Researcher: The target is shikimate kinase from Phascolarctobacterium: MKNIVLIGMPGCGKSTFGKRMAKRLQLPFYDADTVLEEREQRTIKAFFAESEDAFRAAETRTLAYLAECDGAVIATGGGAVKRAENMELLKRGGVVVFIDRKPENIIGCIAGDARPLLAADKQKLYTLYNERIALYRRYADYTIDNNGDFGRVLHELLNIAAKLEG

The starting antibody Fv, numbered sequentially along each chain, is: VH: EVQLQQSGAELVRAGSSVKMSCKASGYTFTHFEMNWVKQRPGQGLEWIGYIWIIFGWIKYNEKFKGKTTLTVDKSSSTAYMQLRSLTSEDSAVYFCARMPRDGGEDESDYWGQGTTLTVSS VL: DIQMTQTTSSLSASLGDRVTISCRASQDIDNRLNWYQQKPDGTVSLLIYYANNLQSGVPSRFSGSGSGTDYSLTISNLEQEDIATYFCQQYSIGSRTFGGGTKLEIK

Predicted starting complex, target first:
């Protein structure tokens, strides 16, 4: 069975919808960042303290490992698309689904979180979206609009999974 | 419903080994890690280790390295813990547990009923 | 392994009281901390995950706080059913070490 790989911006709902989808389909769910930290025995914070390249190398190693799964739901980090190698690995045995959520809707959701979002951080989200939207669209086999109703997004995800079952 | 059914109480001689079991039902065994926890009478919970079953990754609490071996049988959805070179300090209740990293609606904890081990001199 | 310290091993309080149980990690665990309750019958259940999130089905009188190395569990408006031992547990780098526990009794 092909893996279902979720891509998109930080805060787009990859883990939330991924867990719900996996539960409904009785499939395993993996958050790539969680698996990375367990496999590497090192936090992502520690990797970034060294360098972004150190993190991206660990991310590629982790995604190579996860790509060998059979019928898993995989939520990727927001920057997984930055390395073509990552997407090549994931597409070999998986279907890539882009969850498209606009920065303004991500910001609205984050405003209630434990970390206040500064104006400079809000601008970084818009900049990041503009930098990455072409990559998300390029690698996506399916795109889902997550700027409205939660139930519709989950319904669309389950429909994609149904098309992949033989 | 999720259930973790552990093997029955054990009375064993010091110096010997014991292997206890934890049979999982109500979920797909390989999708979750399995933890083992020790509790001596009147004492706190002590994490022994886990096995992340689908990947085959095993992590031990340093205190228990060399004392314990964690294994699984995927076909029977059963986890095992073997204890070696038993002493009176190993007399305890041992739990298997599914402990989430992040909680929430879909990631509840589940605990077996415990296996009582008594080590006689 | 990361060590977890709960310096208070037992605590007595009256019904309706507000109690706070402390937990300290030997290094920064980045809020990767759970709180567990063990009832007198031995039953263990999750109360708080990721330092300050209330597990589904747990009464709102329970709350978690803290960051870095210092964490707390607070029980407001103490009830009879809250007689239990409370354990913090870290899961930062694949290990899952518990604190020594704090036994809560009602006067």
């Amino acid at each position: 069975m092909k893996n279902i790989v979720l891509i998109g911006m930080p805060g787009c709902g990859k883990s939330t919808f991924g867990k719900r989808m996996a539960k409904r389909l009785q499939l395993p769910f993996y958050d790539a960042d969680t698996v990375l930290e367990e496999r590497e025995q090192r936090t992502i914070k520690a990797f970034f303290a060294e360098s972004e390249d150190a993190f991206r190398a660990a991310e590629t190693r982790t995604l190579a490992y996860l790509a060998e799964c059979d019928g898993a739901v995989i939520a990727t980090g927001g920057g997984a698309v930055k390395r073509a190698e990552n997407m090549e690995l994931l597409k070999r045995g998986g279907v890539v689904v882009f969850i498209d959520r606009k920065p303004e809707n991500i910001i609205g959701c984050i405003a209630g979180d434990a970390r206040p979002l500064l104006a400079a951080d809000k601008q970084k989200l818009y900049t990041l979206y503009n930098e990455r939207i072409a990559l998300y669209r390029r690698y996506a086999d399916y795109t889902i609009d997550n700027n409205g109703d939660f139930g519709r997004v989950l319904h669309e995800l389950l429909n994609i999974a149904a098309k992949l079952e033989g | 419903e999720v259930q973790l059914q552990q093997s029955g109480a054990e009375l064993v001689r010091a110096g010997s080994s014991v292997k206890m079991s934890c049979k999982a039902s109500g979920y797909t065994f390989t999708h979750f890690e399995m933890n083992w926890v020790k509790q001596r009478p009147g004492q706190g919970l002590e994490w022994i280790g886990y096995i992340w079953i689908i990947f085959g990754w095993i992590k031990y609490n340093e205190k228990f390295k060399g004392k314990t071996t964690l294994t699984v049988d995927k076909s029977s959805s059963t986890a095992y813990m073997q204890l070696r070179s038993l002493t009176s300090e190993d007399s305890a209740v041992y739990f298997c547990a599914r402990m989430p990293r992040d909680g929430g609606e879909d990631e509840s904890d589940y605990w077996g009923q415990g296996t009582t081990l008594t080590v006689s001199s | 392994d990361i060590q977890m310290t709960q310096t208070t091993s037992s605590l007595s309080a009256s019904l309706g009281d507000r109690v706070t149980i402390s937990c300290r990690a030997s290094q920064d665990i980045d809020n990767r901390l759970n709180w567990y309750q063990q009832k007198p019958d031995g039953t263990v259940s999750l109360l708080i995950y990721y330092a300050n999130n209330l597990q589904s089905g747990v009464p709102s009188r329970f709350s978690g706080s803290g960051s870095g190395t210092d964490y707390s569990l607070t029980i407001s408006n103490l009830e009879q059913e809250d007689i239990a031992t409370y354990f913090c547990q870290q899961y930062s780098i694949g290990s899952r070490t518990f604190g020594g526990g704090t036994k809560l009794e009602i006067k």

Every structure here, and every gain, loss or tie in binding, is computed rather than measured.

How does predicted binding shift, if at all, with heavy tyrosine 50 to asparagine?

Modeller: It shifts upward, and this becomes the reference. Position 50, in CDR-H2, gives up its hydrogen bond to target Glu38, and heavy Trp52 loses some packing. In CDR-H3, however, heavy Arg101 gains contacts with target Phe29 and Tyr30, and heavy Asp102 pairs with target Lys19, which may more than compensate.

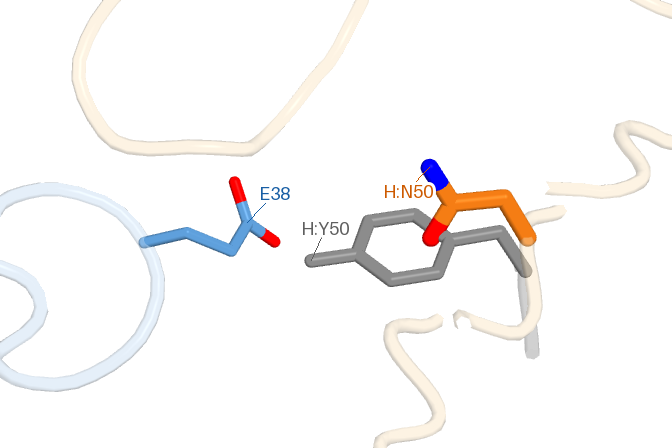
Heavy tyrosine 50 to asparagine near target Glu38, with the old side chain gray, the new orange and target residues blue. These views use one predicted model apiece and draw its polar contacts as dashes; the text counts only contacts that most of the models share.

Researcher: Does light isoleucine 93 to valine give better predicted affinity than the reference?

Modeller: No, about equal, so the reference stays. The shorter CDR-L3 side chain only grazes target Gln41, where isoleucine rests against it, suggesting that this contact adds little.

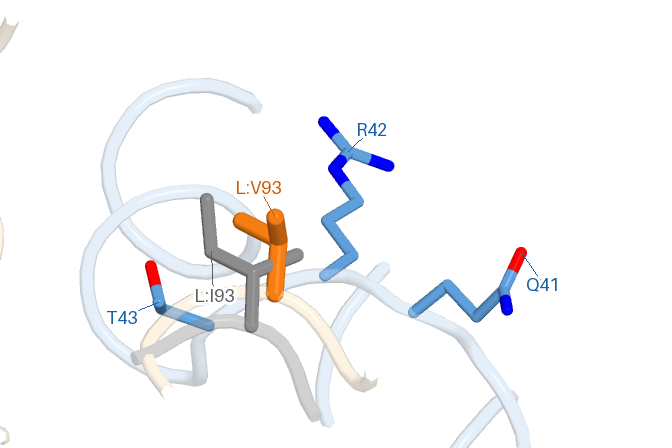
Light isoleucine 93 to valine, with target Gln41, Arg42 and Thr43.

Researcher: Which way does predicted affinity move with heavy phenylalanine 55 to proline plus heavy glutamate 105 to tyrosine?

Modeller: Sharply downward, with no reliable placement on the target. In the reference, Phe55 lies against target Tyr30, Tyr65 and Leu66, and Glu105 forms a salt bridge with target Arg20. Losing either the ring or the charge could be responsible.

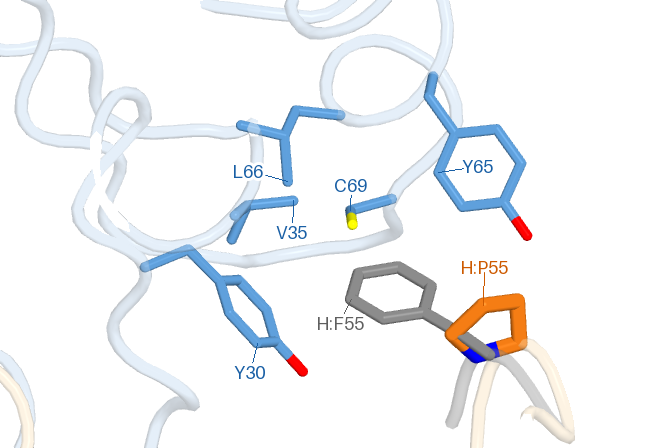
Heavy phenylalanine 55 to proline, overlaid on the reference pose, with target Tyr30, Tyr65 and Leu66.

Researcher: Does modelled binding survive heavy glutamate 107 to arginine plus light arginine 32 to methionine?

Modeller: No, it weakens greatly, and the binding geometry becomes uncertain. The original residues form salt bridges, Glu107 with target Lys19 and Arg32 with target Glu37. One charge is reversed and the other removed, so their effects cannot be separated.

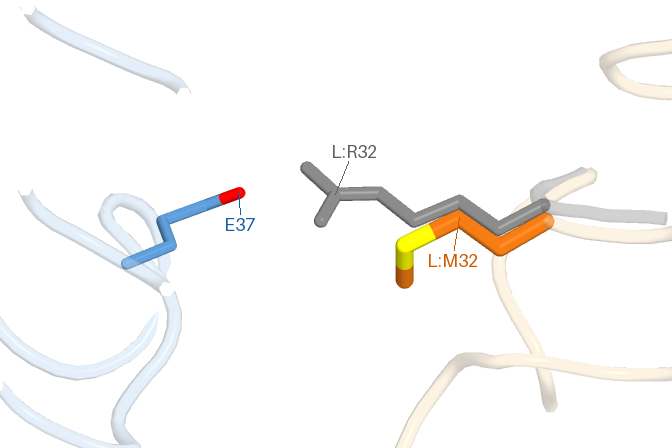
Light arginine 32 to methionine, overlaid on the reference pose, with target Glu37.

Researcher: With heavy arginine 101 to alanine, would you expect a stronger or weaker binder?

Modeller: Much weaker in the prediction, with no dependable pose. Arginine hydrogen-bonds to the backbone of target Phe29 and lies along target Tyr30 and Thr34. A methyl group presumably cannot replace that reach.

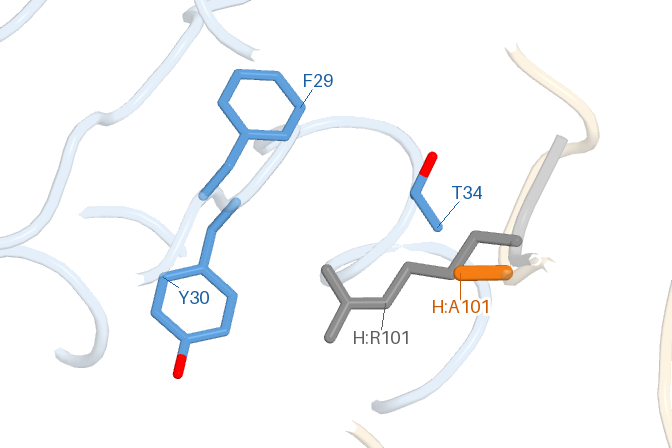
Heavy arginine 101 to alanine, with target Phe29, Tyr30 and Thr34.

Researcher: How does predicted binding shift with heavy arginine 101 to proline?

Modeller: Downward. Proline only brushes target Thr34 and loses the Phe29 and Tyr30 contacts, while heavy Phe55 and Trp57 also lose some hold. Arginine's length and hydrogen bonding again seem useful.

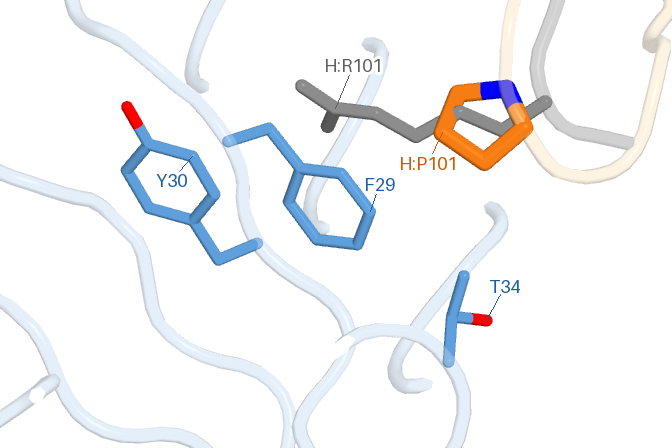
Heavy arginine 101 to proline, with target Phe29, Tyr30 and Thr34.

Researcher: Does heavy histidine 31 to tyrosine improve predicted affinity?

Modeller: No, it is poorer. Both rings sit against target Leu27 and Pro28 from CDR-H1, so the local contacts don't explain it. Heavy Trp57 does lose its hydrogen bond to target Tyr65.

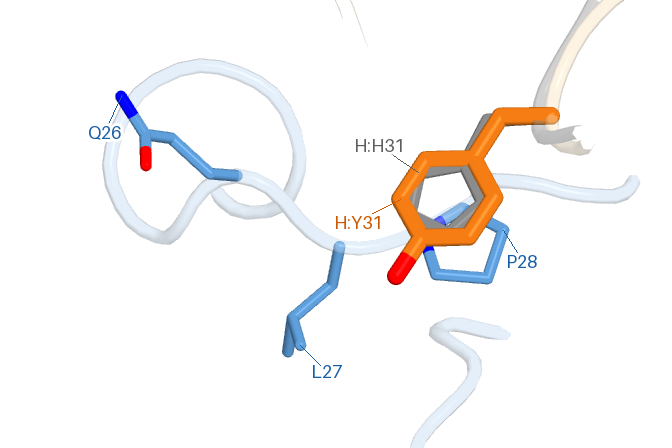
Heavy histidine 31 to tyrosine, with target Gln26, Leu27 and Pro28.

Researcher: Where does predicted affinity go with heavy aspartate 102 to tyrosine?

Modeller: Downward. The salt bridge to target Lys19 disappears, and the ring hardly reaches target Thr34. An acid probably suits that lysine better.

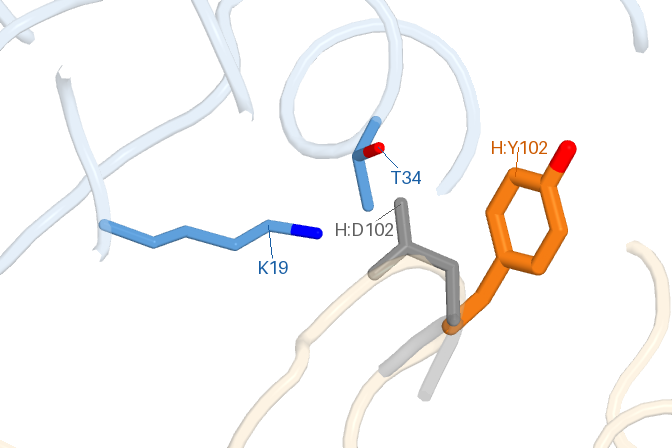
Heavy aspartate 102 to tyrosine, with target Lys19 and Thr34.

Researcher: Does modelled binding survive light serine 92 to isoleucine intact?

Modeller: Yes, and it improves, making this the new reference. Serine has no lasting target contact, whereas isoleucine nestles against target Thr43. The larger nonpolar group probably covers surface that CDR-L3 otherwise leaves unused.

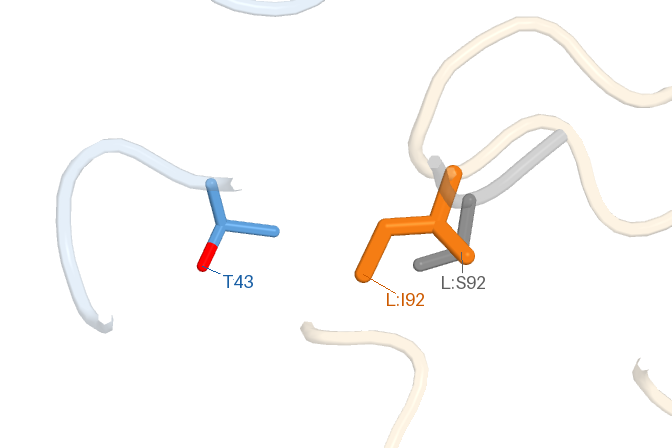
Light serine 92 to isoleucine, with target Thr43.

Researcher: Would heavy phenylalanine 55 to isoleucine make a stronger or weaker binder?

Modeller: A far weaker one, as predicted. In this reference the ring spans target Tyr30, Tyr65 and Cys69. Isoleucine keeps only Tyr65, adding a backbone hydrogen bond, and heavy Arg101 loses target Phe29 and Tyr30. The patch appears to need a broad aromatic face.

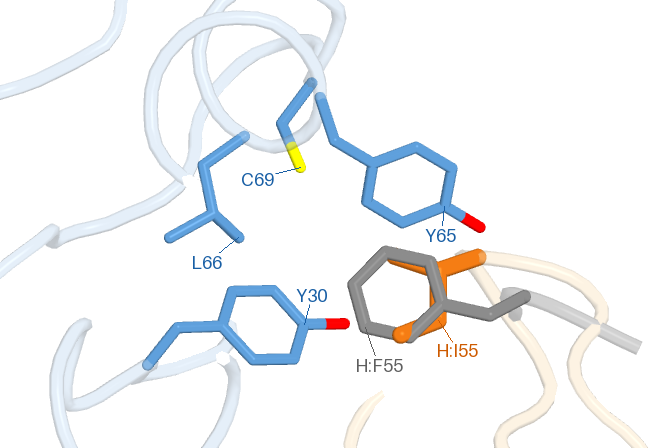
Heavy phenylalanine 55 to isoleucine, with target Tyr30, Tyr65, Leu66 and Cys69.

Researcher: What shift is predicted for heavy tryptophan 57 to glycine?

Modeller: A steep drop, with no trustworthy pose. This CDR-H2 tryptophan covers target Val35, Glu38, Arg39 and Tyr65, all helical, and hydrogen-bonds to Tyr65. Glycine likely leaves that space empty.

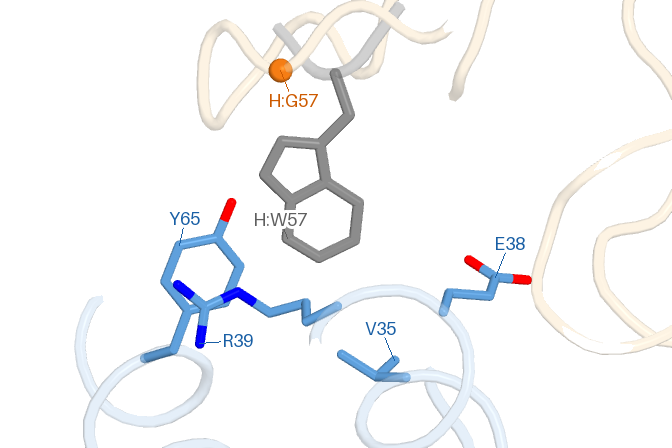
Heavy tryptophan 57 to glycine, with target Val35, Glu38, Arg39 and Tyr65.

Researcher: Does light arginine 32 to glycine give better predicted affinity?

Modeller: No, far poorer, and the binder cannot be placed with confidence. Glycine cannot form the CDR-L1 salt bridge to target Glu37. With this change made alone, the arginine looks important in its own right.

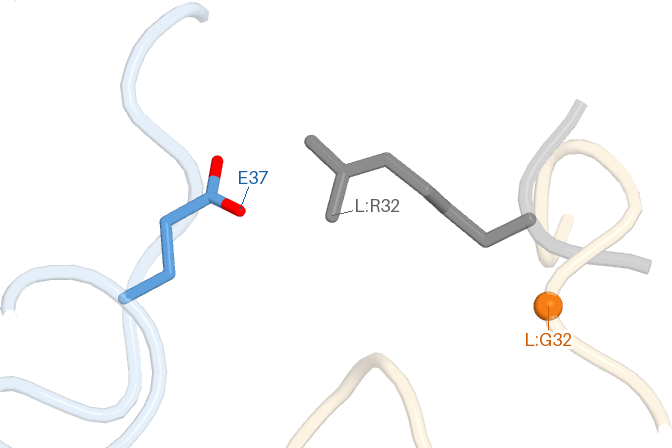
Light arginine 32 to glycine, with target Glu37.

Researcher: Which direction does predicted affinity take with heavy glutamate 105 to aspartate?

Modeller: Far downward. Aspartate keeps the charge but loses the salt bridge to target Arg20, only skimming target Lys19. Heavy Asp106 loses its Arg20 bridge too. Being one carbon shorter apparently matters.

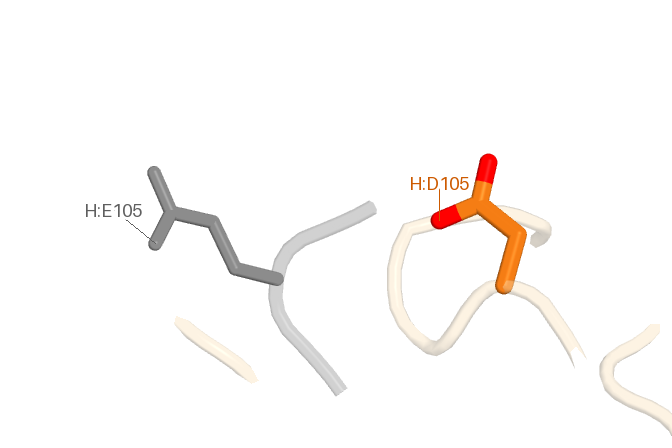
Heavy glutamate 105 to aspartate, with the reference overlaid on the new pose and no target residue close enough to draw.

Researcher: Does modelled binding hold up with light glycine 94 to arginine?

Modeller: No, it weakens greatly. Glycine scarcely meets target Glu38, while arginine packs against it and forms a salt bridge. Yet heavy Phe55 loses target Cys69, and heavy Arg101 loses target Tyr30. The bulk may displace the binder, or CDR-L3 may need glycine's flexibility.

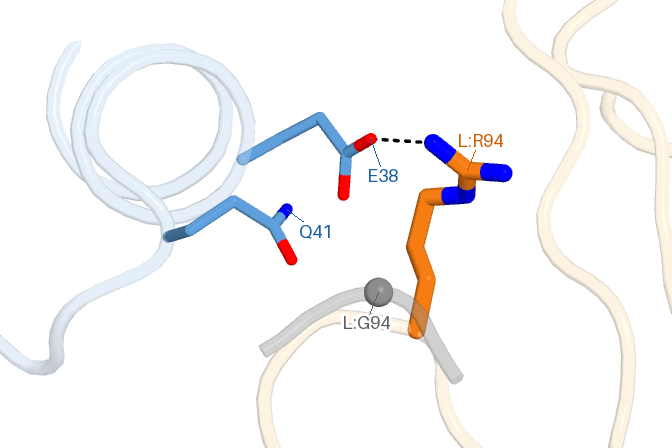
Light glycine 94 to arginine, with target Glu38 and Gln41.

Researcher: Is the binder stronger or weaker with heavy isoleucine 54 to proline plus heavy aspartate 102 to glutamate?

Modeller: It is predicted stronger and becomes the reference. Proline settles against target Tyr30, which isoleucine only grazes. Asp102 in the preceding reference sits near like-charged target Asp31 without a salt bridge. The longer glutamate remains near Asp31 but pairs with target Lys19 and hydrogen-bonds to target Thr34. Either change, or both, could supply the gain.

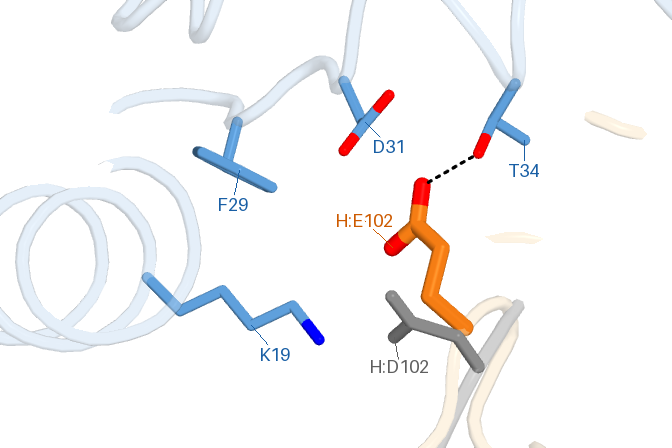
Heavy aspartate 102 to glutamate, with target Lys19, Phe29, Asp31 and Thr34.

Researcher: How does predicted binding shift with heavy arginine 101 to asparagine?

Modeller: Downward. Both residues now make only marginal contact with target Thr34, but heavy Asp106 loses its packing and salt bridge with target Arg20. Arginine may therefore also help position CDR-H3.

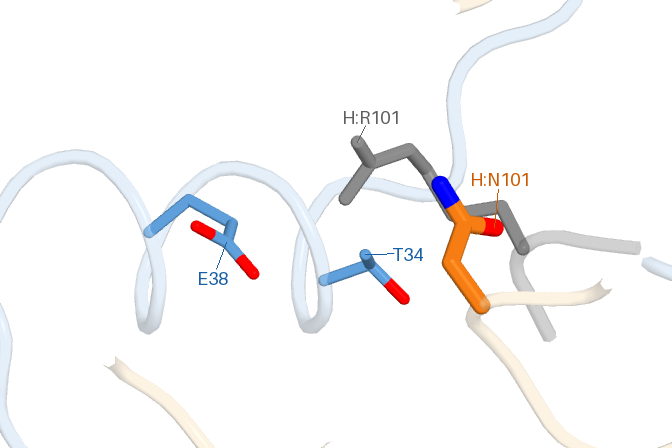
Heavy arginine 101 to asparagine, with target Thr34 and Glu38.

Researcher: Does heavy glutamate 33 to glutamine plus heavy asparagine 50 to tyrosine give better predicted affinity?

Modeller: No, about equal, so the reference stays. Both new residues hydrogen-bond to target Glu38, where the old ones have no stable contact, and heavy Phe55 and Trp57 gain contacts. These additions don't explain the tie.

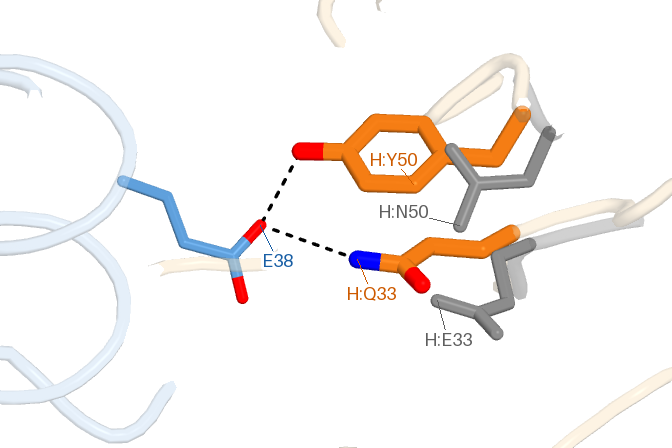
Heavy glutamate 33 to glutamine and asparagine 50 to tyrosine, with target Glu38.

Researcher: Which design is best overall?

Modeller: The one carrying heavy Asn50, Pro54 and Glu102 with light Ile92. It is predicted to bind far better than the start, with a confidently modelled interface: VH: EVQLQQSGAELVRAGSSVKMSCKASGYTFTHFEMNWVKQRPGQGLEWIGNIWIPFGWIKYNEKFKGKTTLTVDKSSSTAYMQLRSLTSEDSAVYFCARMPREGGEDESDYWGQGTTLTVSS VL: DIQMTQTTSSLSASLGDRVTISCRASQDIDNRLNWYQQKPDGTVSLLIYYANNLQSGVPSRFSGSGSGTDYSLTISNLEQEDIATYFCQQYIIGSRTFGGGTKLEIK

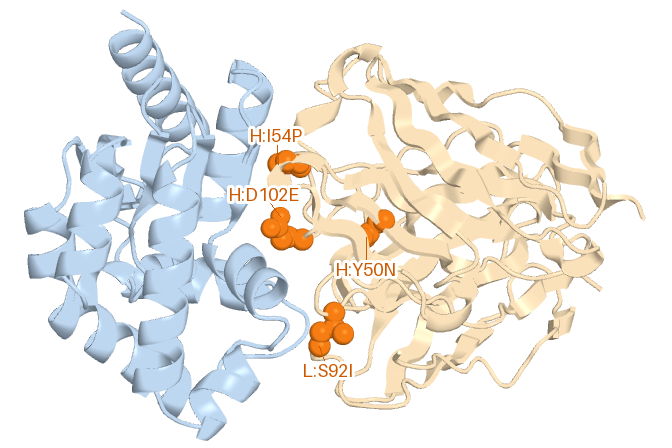
The final complex, with the target pale blue, the binder pale orange and the changed side chains as orange spheres.

Researcher: What does this target want from a binder?

Modeller: The predictions favor large aromatics at heavy 55 and 57, covering the patch around target Tyr30, Val35 and Tyr65. They also favor matched charges: acids at heavy 102 and 105 to 107 facing target Lys19 and Arg20, with glutamate's length at 105, and light Arg32 facing target Glu37. Heavy 101 does best as arginine, heavy 31 prefers histidine to tyrosine, and light 92 benefits from a nonpolar side chain against target Thr43.

They argue against shrinking the aromatic anchors, removing those charges or putting a bulky arginine at light 94. Extra bonds to target Glu38 bring no predicted gain in these trials, so a new contact is best judged by what happens across the whole interface.